Reshaping a nanobody against an eel SH2 domain protein

The target is an SH2 domain-containing protein from the eels (Anguilliformes), and its sequence here may cover just one domain.

Target sequence: MFHSIYYGKISREETERLLEKYGMEGSFLARDSESVPGAFCLCVRRASFVHTYRIYWCAEGWSIKTSPEVKMQSFETLDKLIDCCRRGASDKMAALLHPLDRRALPQAGPNKELSYMEM

The binder is a nanobody of 121 residues, starting as: EVQLVESGGGLVQPGGSLRLSCAASGRTSSVTLMGWFRQAPGKGRELVASIITSSGSTYYPDSVEGRFTISRDNAKRMVYLQMNSLRAEDTAVYYCAALAAVSGSSYKNYWGQGTQVTVSS

Computed backbone of the complex, before any changes:
Amino acid sequence: MFHSIYYGKISREETERLLEKYGMEGSFLARDSESVPGAFCLCVRRASFVHTYRIYWCAEGWSIKTSPEVKMQSFETLDKLIDCCRRGASDKMAALLHPLDRRALPQAGPNKELSYMEM
Amino acid sequence: EVQLVESGGGLVQPGGSLRLSCAASGRTSSVTLMGWFRQAPGKGRELVASIITSSGSTYYPDSVEGRFTISRDNAKRMVYLQMNSLRAEDTAVYYCAALAAVSGSSYKNYWGQGTQVTVSS
Repeated sequence: MFHSIYYGKISREETERLLEKYGMEGSFLARDSESVPGAFCLCVRRASFVHTYRIYWCAEGWSIKTSPEVKMQSFETLDKLIDCCRRGASDKMAALLHPLDRRALPQAGPNKELSYMEM
Repeated sequence: EVQLVESGGGLVQPGGSLRLSCAASGRTSSVTLMGWFRQAPGKGRELVASIITSSGSTYYPDSVEGRFTISRDNAKRMVYLQMNSLRAEDTAVYYCAALAAVSGSSYKNYWGQGTQVTVSS
């Protein structure tokens, strides 16, 4: 999962553009953190805003900070972290409903064919 | 299937310098992120430097900012940690780590076995 939603180094503005243009409520993607390299940002569209959560690289794997009061749980892999976030309903985090798969994004429209098949 | 081997650890006086090396082998083209962690006696492991393979962006926590520099040589599949102005609290085992894609679209962390750095007068 993480590989398909990881957009690498894209700006906050580009993230908002992608989620607005190709996404819907609960659409999400991951990118590099601009302020904490070695961390990723999980970005979720909710109610006209993009909510951003940091994923931290730690010795036990990966952790996510959703609120200052929540004990950070470590996950062995990024895929396990994402799966846990999607399955767990939390009032501290916007729901992850629709992966914005970068391979399914057309250069010209949402939900188009996987472009990697043409390479 | 990424293998990491550290070298360059040793004993150094306070204020001294040391350069750690990490040789990567195997499926290194799938490596997205590399970095250095350290574990001091009686403490947990902590990230001290990282570099994103595609962009070259680097990160350092405040405790080492300005003193440590991570760099890479992609052609040689090497990552380096230059440590300057060393202090006693930098004494730790230093581990090279990498994030790489494995089978399909999963990602996994890989670790070296560690190299000891001791800062002592």

The site spans the target's strand residues Phe40, Tyr56, Trp57 and Trp62, loops containing Val36 to Gly38 and Cys58 to Gly61, and helical Phe2, His3 and Leu78. Numbering is sequential along each chain, with no antibody scheme.

Nothing here is measured in a lab: every structure and outcome is a computed prediction. Each variant is compared with the parent sequence, the best design so far, and only improvements are carried forward. Substitutions are always in the binder, whose three binding loops are called CDRs.

Problem: Ala101 in CDR3 has no steady target contact. Does Ala101→Arg weaken or strengthen the predicted grip?

Solution: It strengthens it greatly, and this variant becomes the parent sequence. Arg101 only grazes the target's Glu118 and Met119, but the binder shifts position. Charge attraction to Glu118 may help, though such light contact hardly explains the gain.

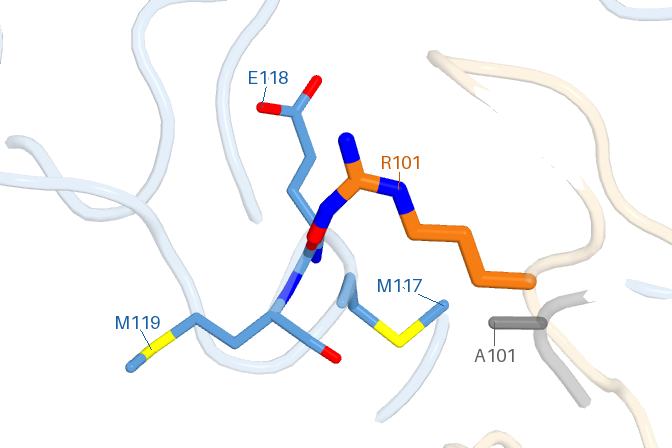
Ala101→Arg near target Met117, Glu118 and Met119, with the old binder laid onto the new pose, the old side chain gray, the new one orange and target residues blue. Throughout, dashed lines are the polar contacts of just the one model drawn; some don't hold up in repeat predictions, and the text doesn't count them.

Problem: Binder Gly35 brushes target Trp57, and Arg101 grazes Glu118 and Met119. Does the Gly35→Ala, Arg101→Gln variant gain or lose predicted affinity?

Solution: It loses a great deal, and the binder cannot be placed reliably. Crowding at position 35 or the lost charge could be responsible.

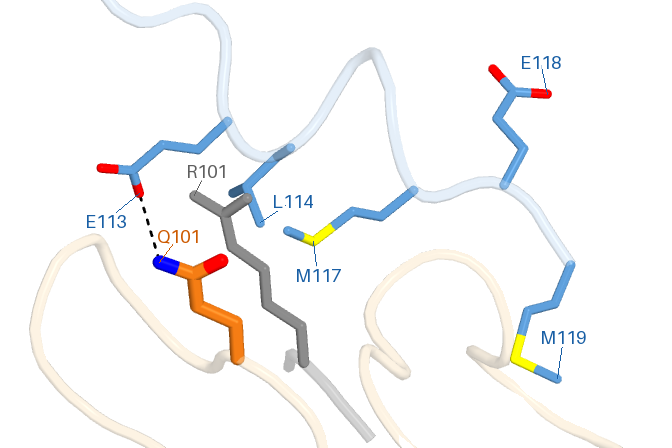
Arg101→Gln near target Glu113, Leu114, Glu118 and Met119.

Problem: Ser57 in CDR2 rests against target Pro37. Is modelled complex formation favoured or disfavoured by Ser57→Ile?

Solution: Neither, so the parent sequence stays. Isoleucine rests on the same proline, and its extra hydrophobic bulk apparently adds little.

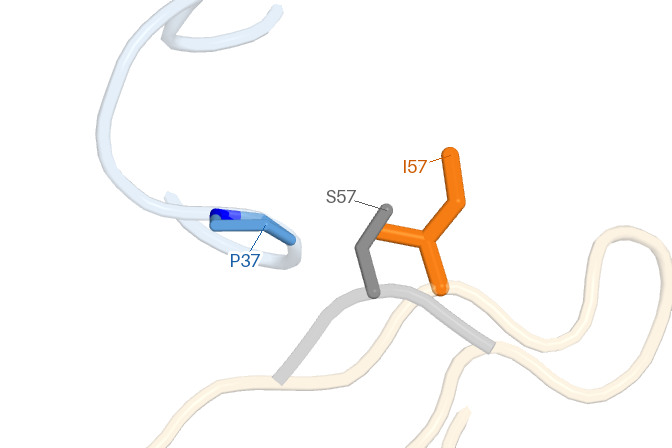
Ser57→Ile beside target Pro37.

Problem: Binder Gly35 brushes target Trp57, Ala97 packs against it, and Tyr59 lies on Val36 and Pro37. Would the Gly35→Tyr, Tyr59→Asp, Ala97→Val variant be expected to bind more weakly or more strongly?

Solution: Far more weakly, most likely, and no dependable arrangement emerges. Larger side chains may crowd Trp57, while aspartate seems a poor partner for a nonpolar loop.

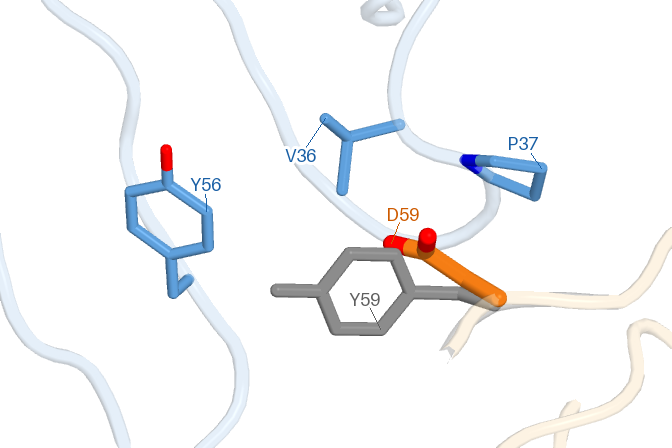
Tyr59→Asp near target Val36, Pro37 and Tyr56, with the variant laid onto the earlier pose.

Problem: Leu33 in CDR1 contacts target Gly38 and Trp57, while Gly104 in CDR3 has no steady partner. Do Leu33→Gln and Gly104→Val reduce predicted affinity?

Solution: No, they raise it, and both join the parent sequence. Gln33 stays against Trp57 and hydrogen bonds to the Gly38 backbone, while Val104 reaches target His3 and Met119. The new bond, the new packing or both could account for the gain.

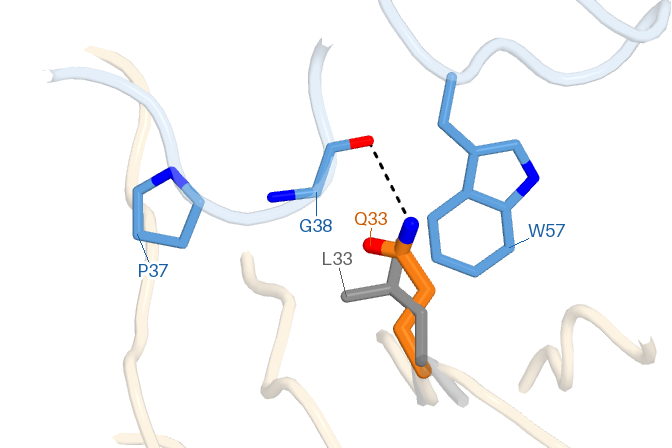
Leu33→Gln among target Pro37, Gly38 and Trp57.

Problem: Binder Gly35 and Arg101 lightly touch target Trp57 and Met119 respectively, and Ser105 in CDR3 sits against Phe2 and His3. Do Gly35→Ile, Arg101→Phe and Ser105→Tyr weaken or strengthen the modelled grip?

Solution: They weaken it sharply, leaving the binder's placement uncertain. Filling position 35 is again a suspect, though either new aromatic ring could also interfere.

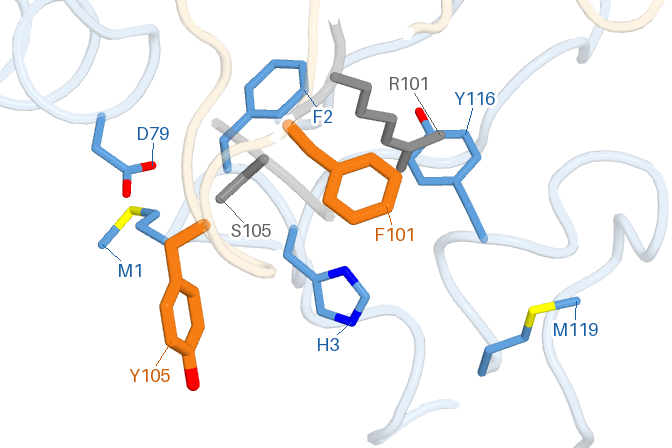
Ser105→Tyr and Arg101→Phe near target Phe2, His3, Asp79, Tyr116 and Met119.

Problem: Ile52 in CDR2 contacts target Pro37. In CDR3, Leu99 contacts Trp57 and Trp62, and Val104 contacts His3 and Met119. Does the Ile52→Leu, Leu99→Ile, Val104→Ala variant gain or lose computed affinity?

Solution: It loses heavily. Leu52 and Ile99 keep the same partners. Ala104 holds His3 and adds a backbone hydrogen bond to it but drops Met119, and binder Ser105 leaves target Phe2. These modest changes do not fully explain the loss, so exact side chain shape may matter.

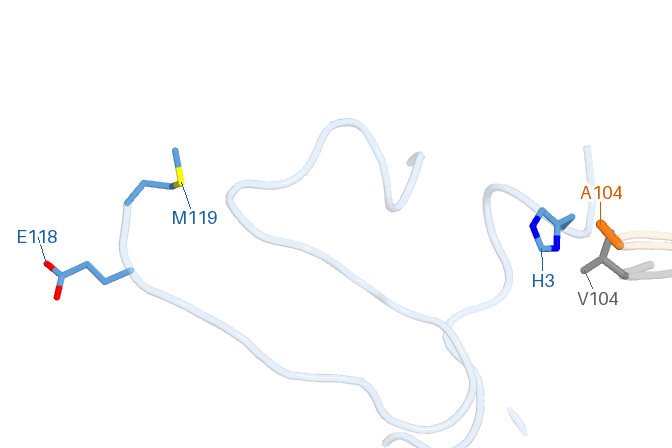
Val104→Ala near target His3, Glu118 and Met119.

Problem: Met34 in CDR1 skims target Trp57, binder Ser57 rests on Pro37, and Ser105 lies against Phe2 and His3. Is predicted complex formation favoured or disfavoured by Met34→Leu, Ser57→Gly and Ser105→Gly?

Solution: Favoured, and all three are kept. Leu34 still skims Trp57, Gly57 just grazes Pro37, and Gly105 brushes Phe2 and Leu78. Elsewhere, binder Gln33 gains packing against target Gly38, and binder Tyr107 against Phe40. The flexible glycines may let neighbouring residues settle closer.

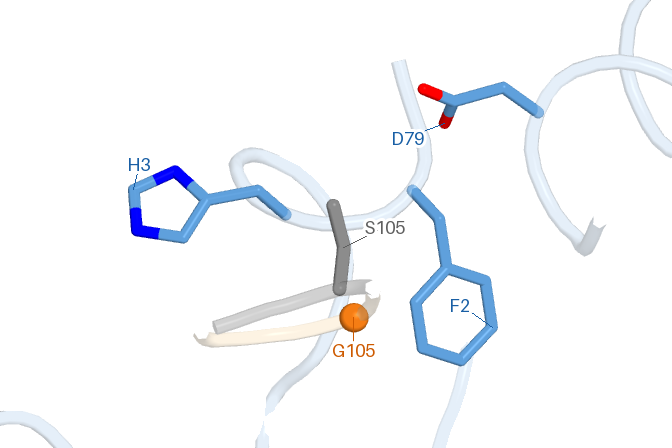
Ser105→Gly near target Phe2, His3 and Asp79.

Problem: Binder Ile52 sits on target Pro37, and Ala100 in CDR3 makes no lasting contact. Would the Ile52→Val, Ala100→Tyr variant be expected to bind more weakly or more strongly?

Solution: More strongly, most likely, and it becomes the parent sequence. Val52 keeps Pro37, and Tyr100 finds no steady partner. However, binder Asn109 gains hydrogen bonds to the target backbone at Cys58 and Ala59, suggesting an indirect adjustment of CDR3.

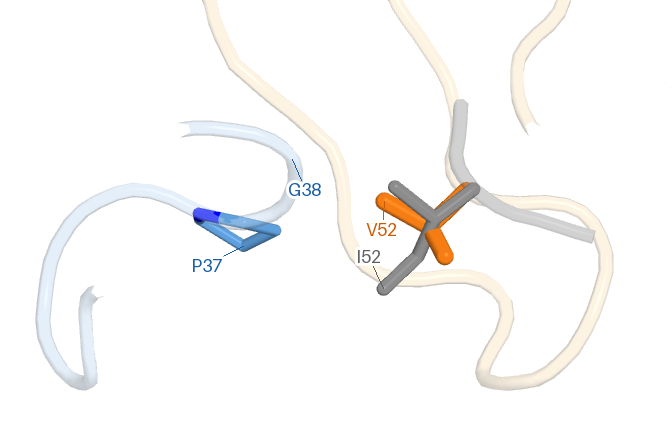
Ile52→Val beside target Pro37 and Gly38.

Problem: Binder Gln33 packs against target Gly38 and Trp57 and bonds to the Gly38 backbone, while Val52 touches Pro37. Do Gln33→Val and Val52→Met reduce predicted affinity?

Solution: Yes, they reduce it. Met52 retains Pro37, but Val33 keeps only Trp57, and its side chain cannot hydrogen bond. Binder Tyr59 trades target Tyr56 for Pro37, Ser50 leaves Trp57, and Asn109 loses its bond to Cys58. The missing hydrogen bonds are a plausible cause.

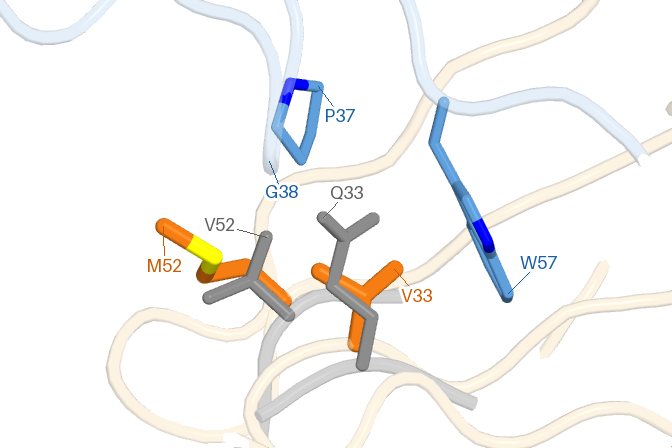
Gln33→Val and Val52→Met near target Pro37, Gly38 and Trp57.

Problem: In CDR3, Ala97 lies against target Trp57, and Asn109 hydrogen bonds to Trp57 and the backbone of Cys58 and Ala59. Do Ala97→Asn and Asn109→Lys weaken or strengthen the computed grip?

Solution: They weaken it greatly. Both new residues touch Trp57, and Lys109 bonds to the backbone of Cys58 and Gly61, but the bonds to Trp57 and Ala59 disappear. Binder Tyr59 also leaves Tyr56. Lysine probably cannot copy asparagine's compact bonding pattern, and Asn97 may be too large or polar.

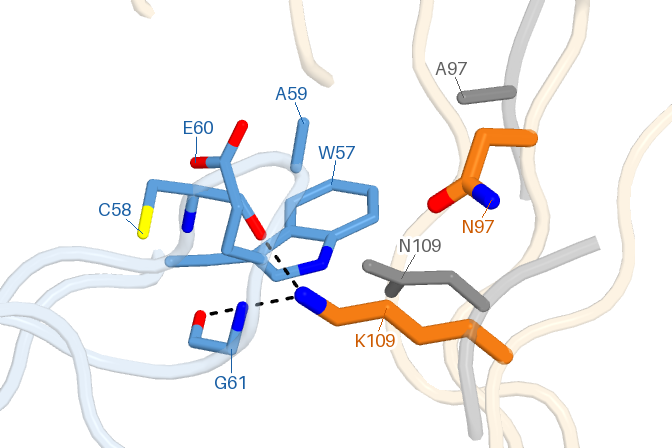
Asn109→Lys and Ala97→Asn along target Trp57 to Gly61.

Problem: Binder Gly35 grazes target Trp57, and Leu99 nestles against Trp57 and Trp62. Does the Gly35→Arg, Leu99→Val variant gain or lose predicted affinity?

Solution: It loses a great deal, with no trustworthy pose. Alanine, tyrosine, isoleucine and arginine at position 35 all accompany this result, suggesting little room there, though none is tested alone. The shorter Val99 may contribute too.

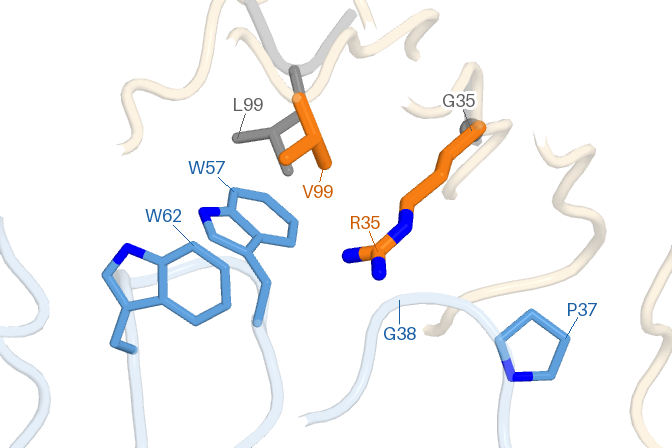
Leu99→Val and Gly35→Arg near target Pro37, Gly38, Trp57 and Trp62.

Problem: Tyr59 in CDR2 contacts target Val36 and Tyr56, while Tyr107 in CDR3 spans Phe40, Trp62 and Leu78. Is modelled complex formation favoured or disfavoured by Tyr59→Phe and Tyr107→Leu?

Solution: Disfavoured. Phe59 keeps both partners, whereas Leu107 holds Trp62 but exchanges Phe40 and Leu78 for Met117. Binder Val104 also loses target Tyr6. The likelier cause is position 107, where leucine covers less surface than an aromatic ring.

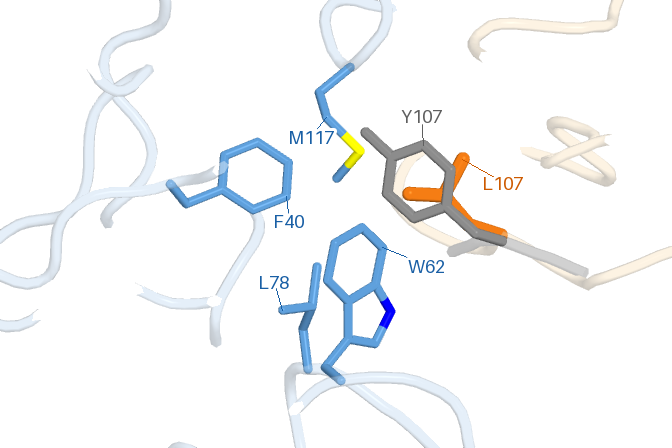
Tyr107→Leu among target Phe40, Trp62, Leu78 and Met117.

Problem: Binder Leu99 fits against target Trp57 and Trp62. Would the Leu99→Trp variant be expected to bind more weakly or more strongly?

Solution: Far more weakly, most likely. Trp99 touches both tryptophans, but the binder moves, its Tyr107 losing Phe40 and Trp62 and its Val104 losing Tyr6. New packing between binder Asn109 and Trp57 does not compensate. The large ring probably displaces its neighbours.

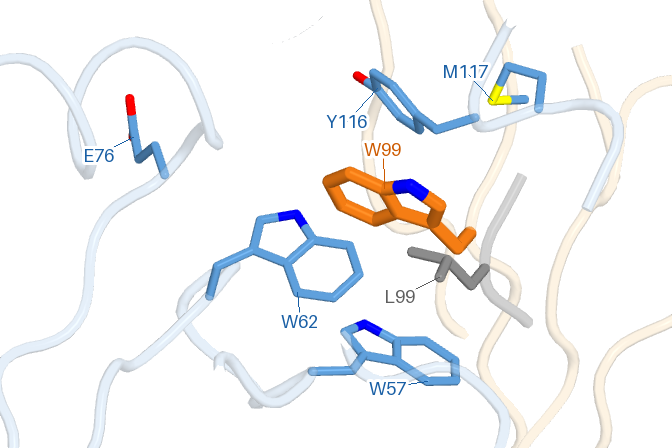
Leu99→Trp near target Trp57, Trp62, Glu76, Tyr116 and Met117.

Problem: Thr53 in CDR2 has no stable contact, Leu99 meets target Trp57 and Trp62, and Val104 meets His3 and Tyr6. Do Thr53→Ser, Leu99→Pro and Val104→Gly reduce computed affinity?

Solution: Yes, severely. Ser53 remains unengaged and Pro99 keeps both tryptophans, but Gly104 merely brushes target Asp79. Binder Asn109 gains packing against Trp57, while binder Arg45, Tyr59 and Tyr107 lose Ala59, Tyr56 and Phe40 respectively. Proline may distort CDR3, compounding the loss of valine's packing.

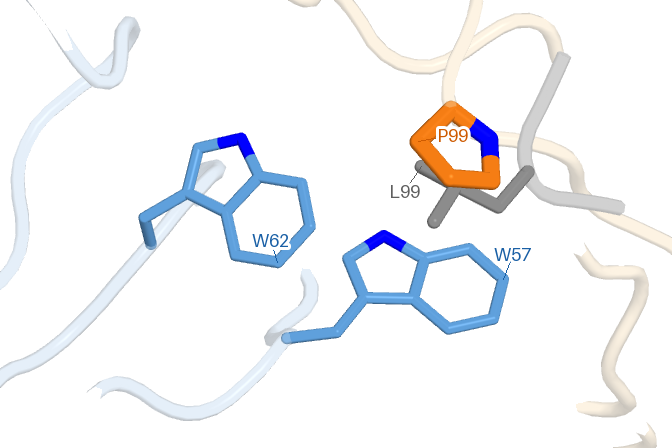
Leu99→Pro beside target Trp57 and Trp62.

Problem: Binder Leu34 skims target Trp57, and Asn109 hydrogen bonds to Trp57, Cys58 and Ala59. Do Leu34→Ile and Asn109→Phe weaken or strengthen the predicted grip?

Solution: They weaken it. Ile34 still skims Trp57, and Phe109 lies against target Trp57, Gly61 and Trp62 without any hydrogen bond. Added nonpolar contact seems not to replace the polar network.

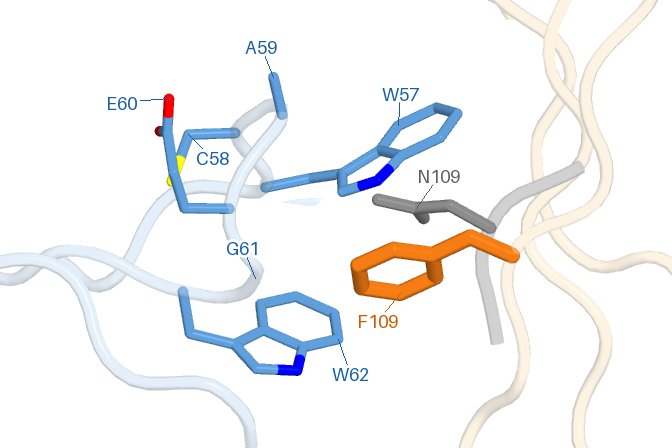
Asn109→Phe along target Trp57 to Trp62.

The best design overall carries Leu33→Gln, Met34→Leu, Ile52→Val, Ser57→Gly, Ala100→Tyr, Ala101→Arg, Gly104→Val and Ser105→Gly. Its predicted interface is confident and far better than the starting one.

Final sequence: EVQLVESGGGLVQPGGSLRLSCAASGRTSSVTQLGWFRQAPGKGRELVASIVTSSGGTYYPDSVEGRFTISRDNAKRMVYLQMNSLRAEDTAVYYCAALYRVSVGSYKNYWGQGTQVTVSS

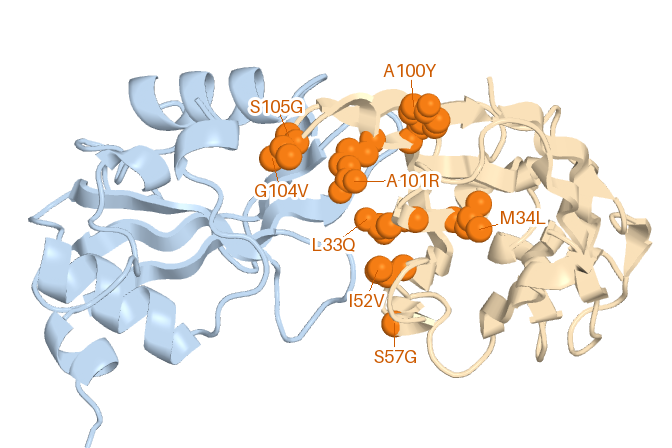
The whole final complex, with the target pale blue, the binder pale orange and side chains that differ from the start as orange spheres.

What does this target want from a binder? The predictions favour surrounding its Trp57, here with binder Gln33, Phe37, Ser50, Ala97, Leu99 and Asn109. They favour leucine at binder position 99 against both tryptophans, an aromatic ring at 107 across target Phe40, Trp62 and Leu78, and amide side chains at 33 and 109 that hydrogen bond to the target's loop backbones. Around this core, binder Val52 covers Pro37, Val104 covers His3 and Tyr6, Tyr59 lies on Val36 and Tyr56, and framework Arg45 and Trp111 meet Ala59. Arginine at 101 is the only substitution shown to help alone, despite its faint contacts.

The predictions argue against tryptophan at binder position 99. Less certainly, because these substitutions come in groups, they also disfavour other replacements of Leu99, any side chain at Gly35, enlarging Ala97, shrinking Val104, removing the ring at 107, and trading the amides at 33 and 109 for hydrophobic side chains.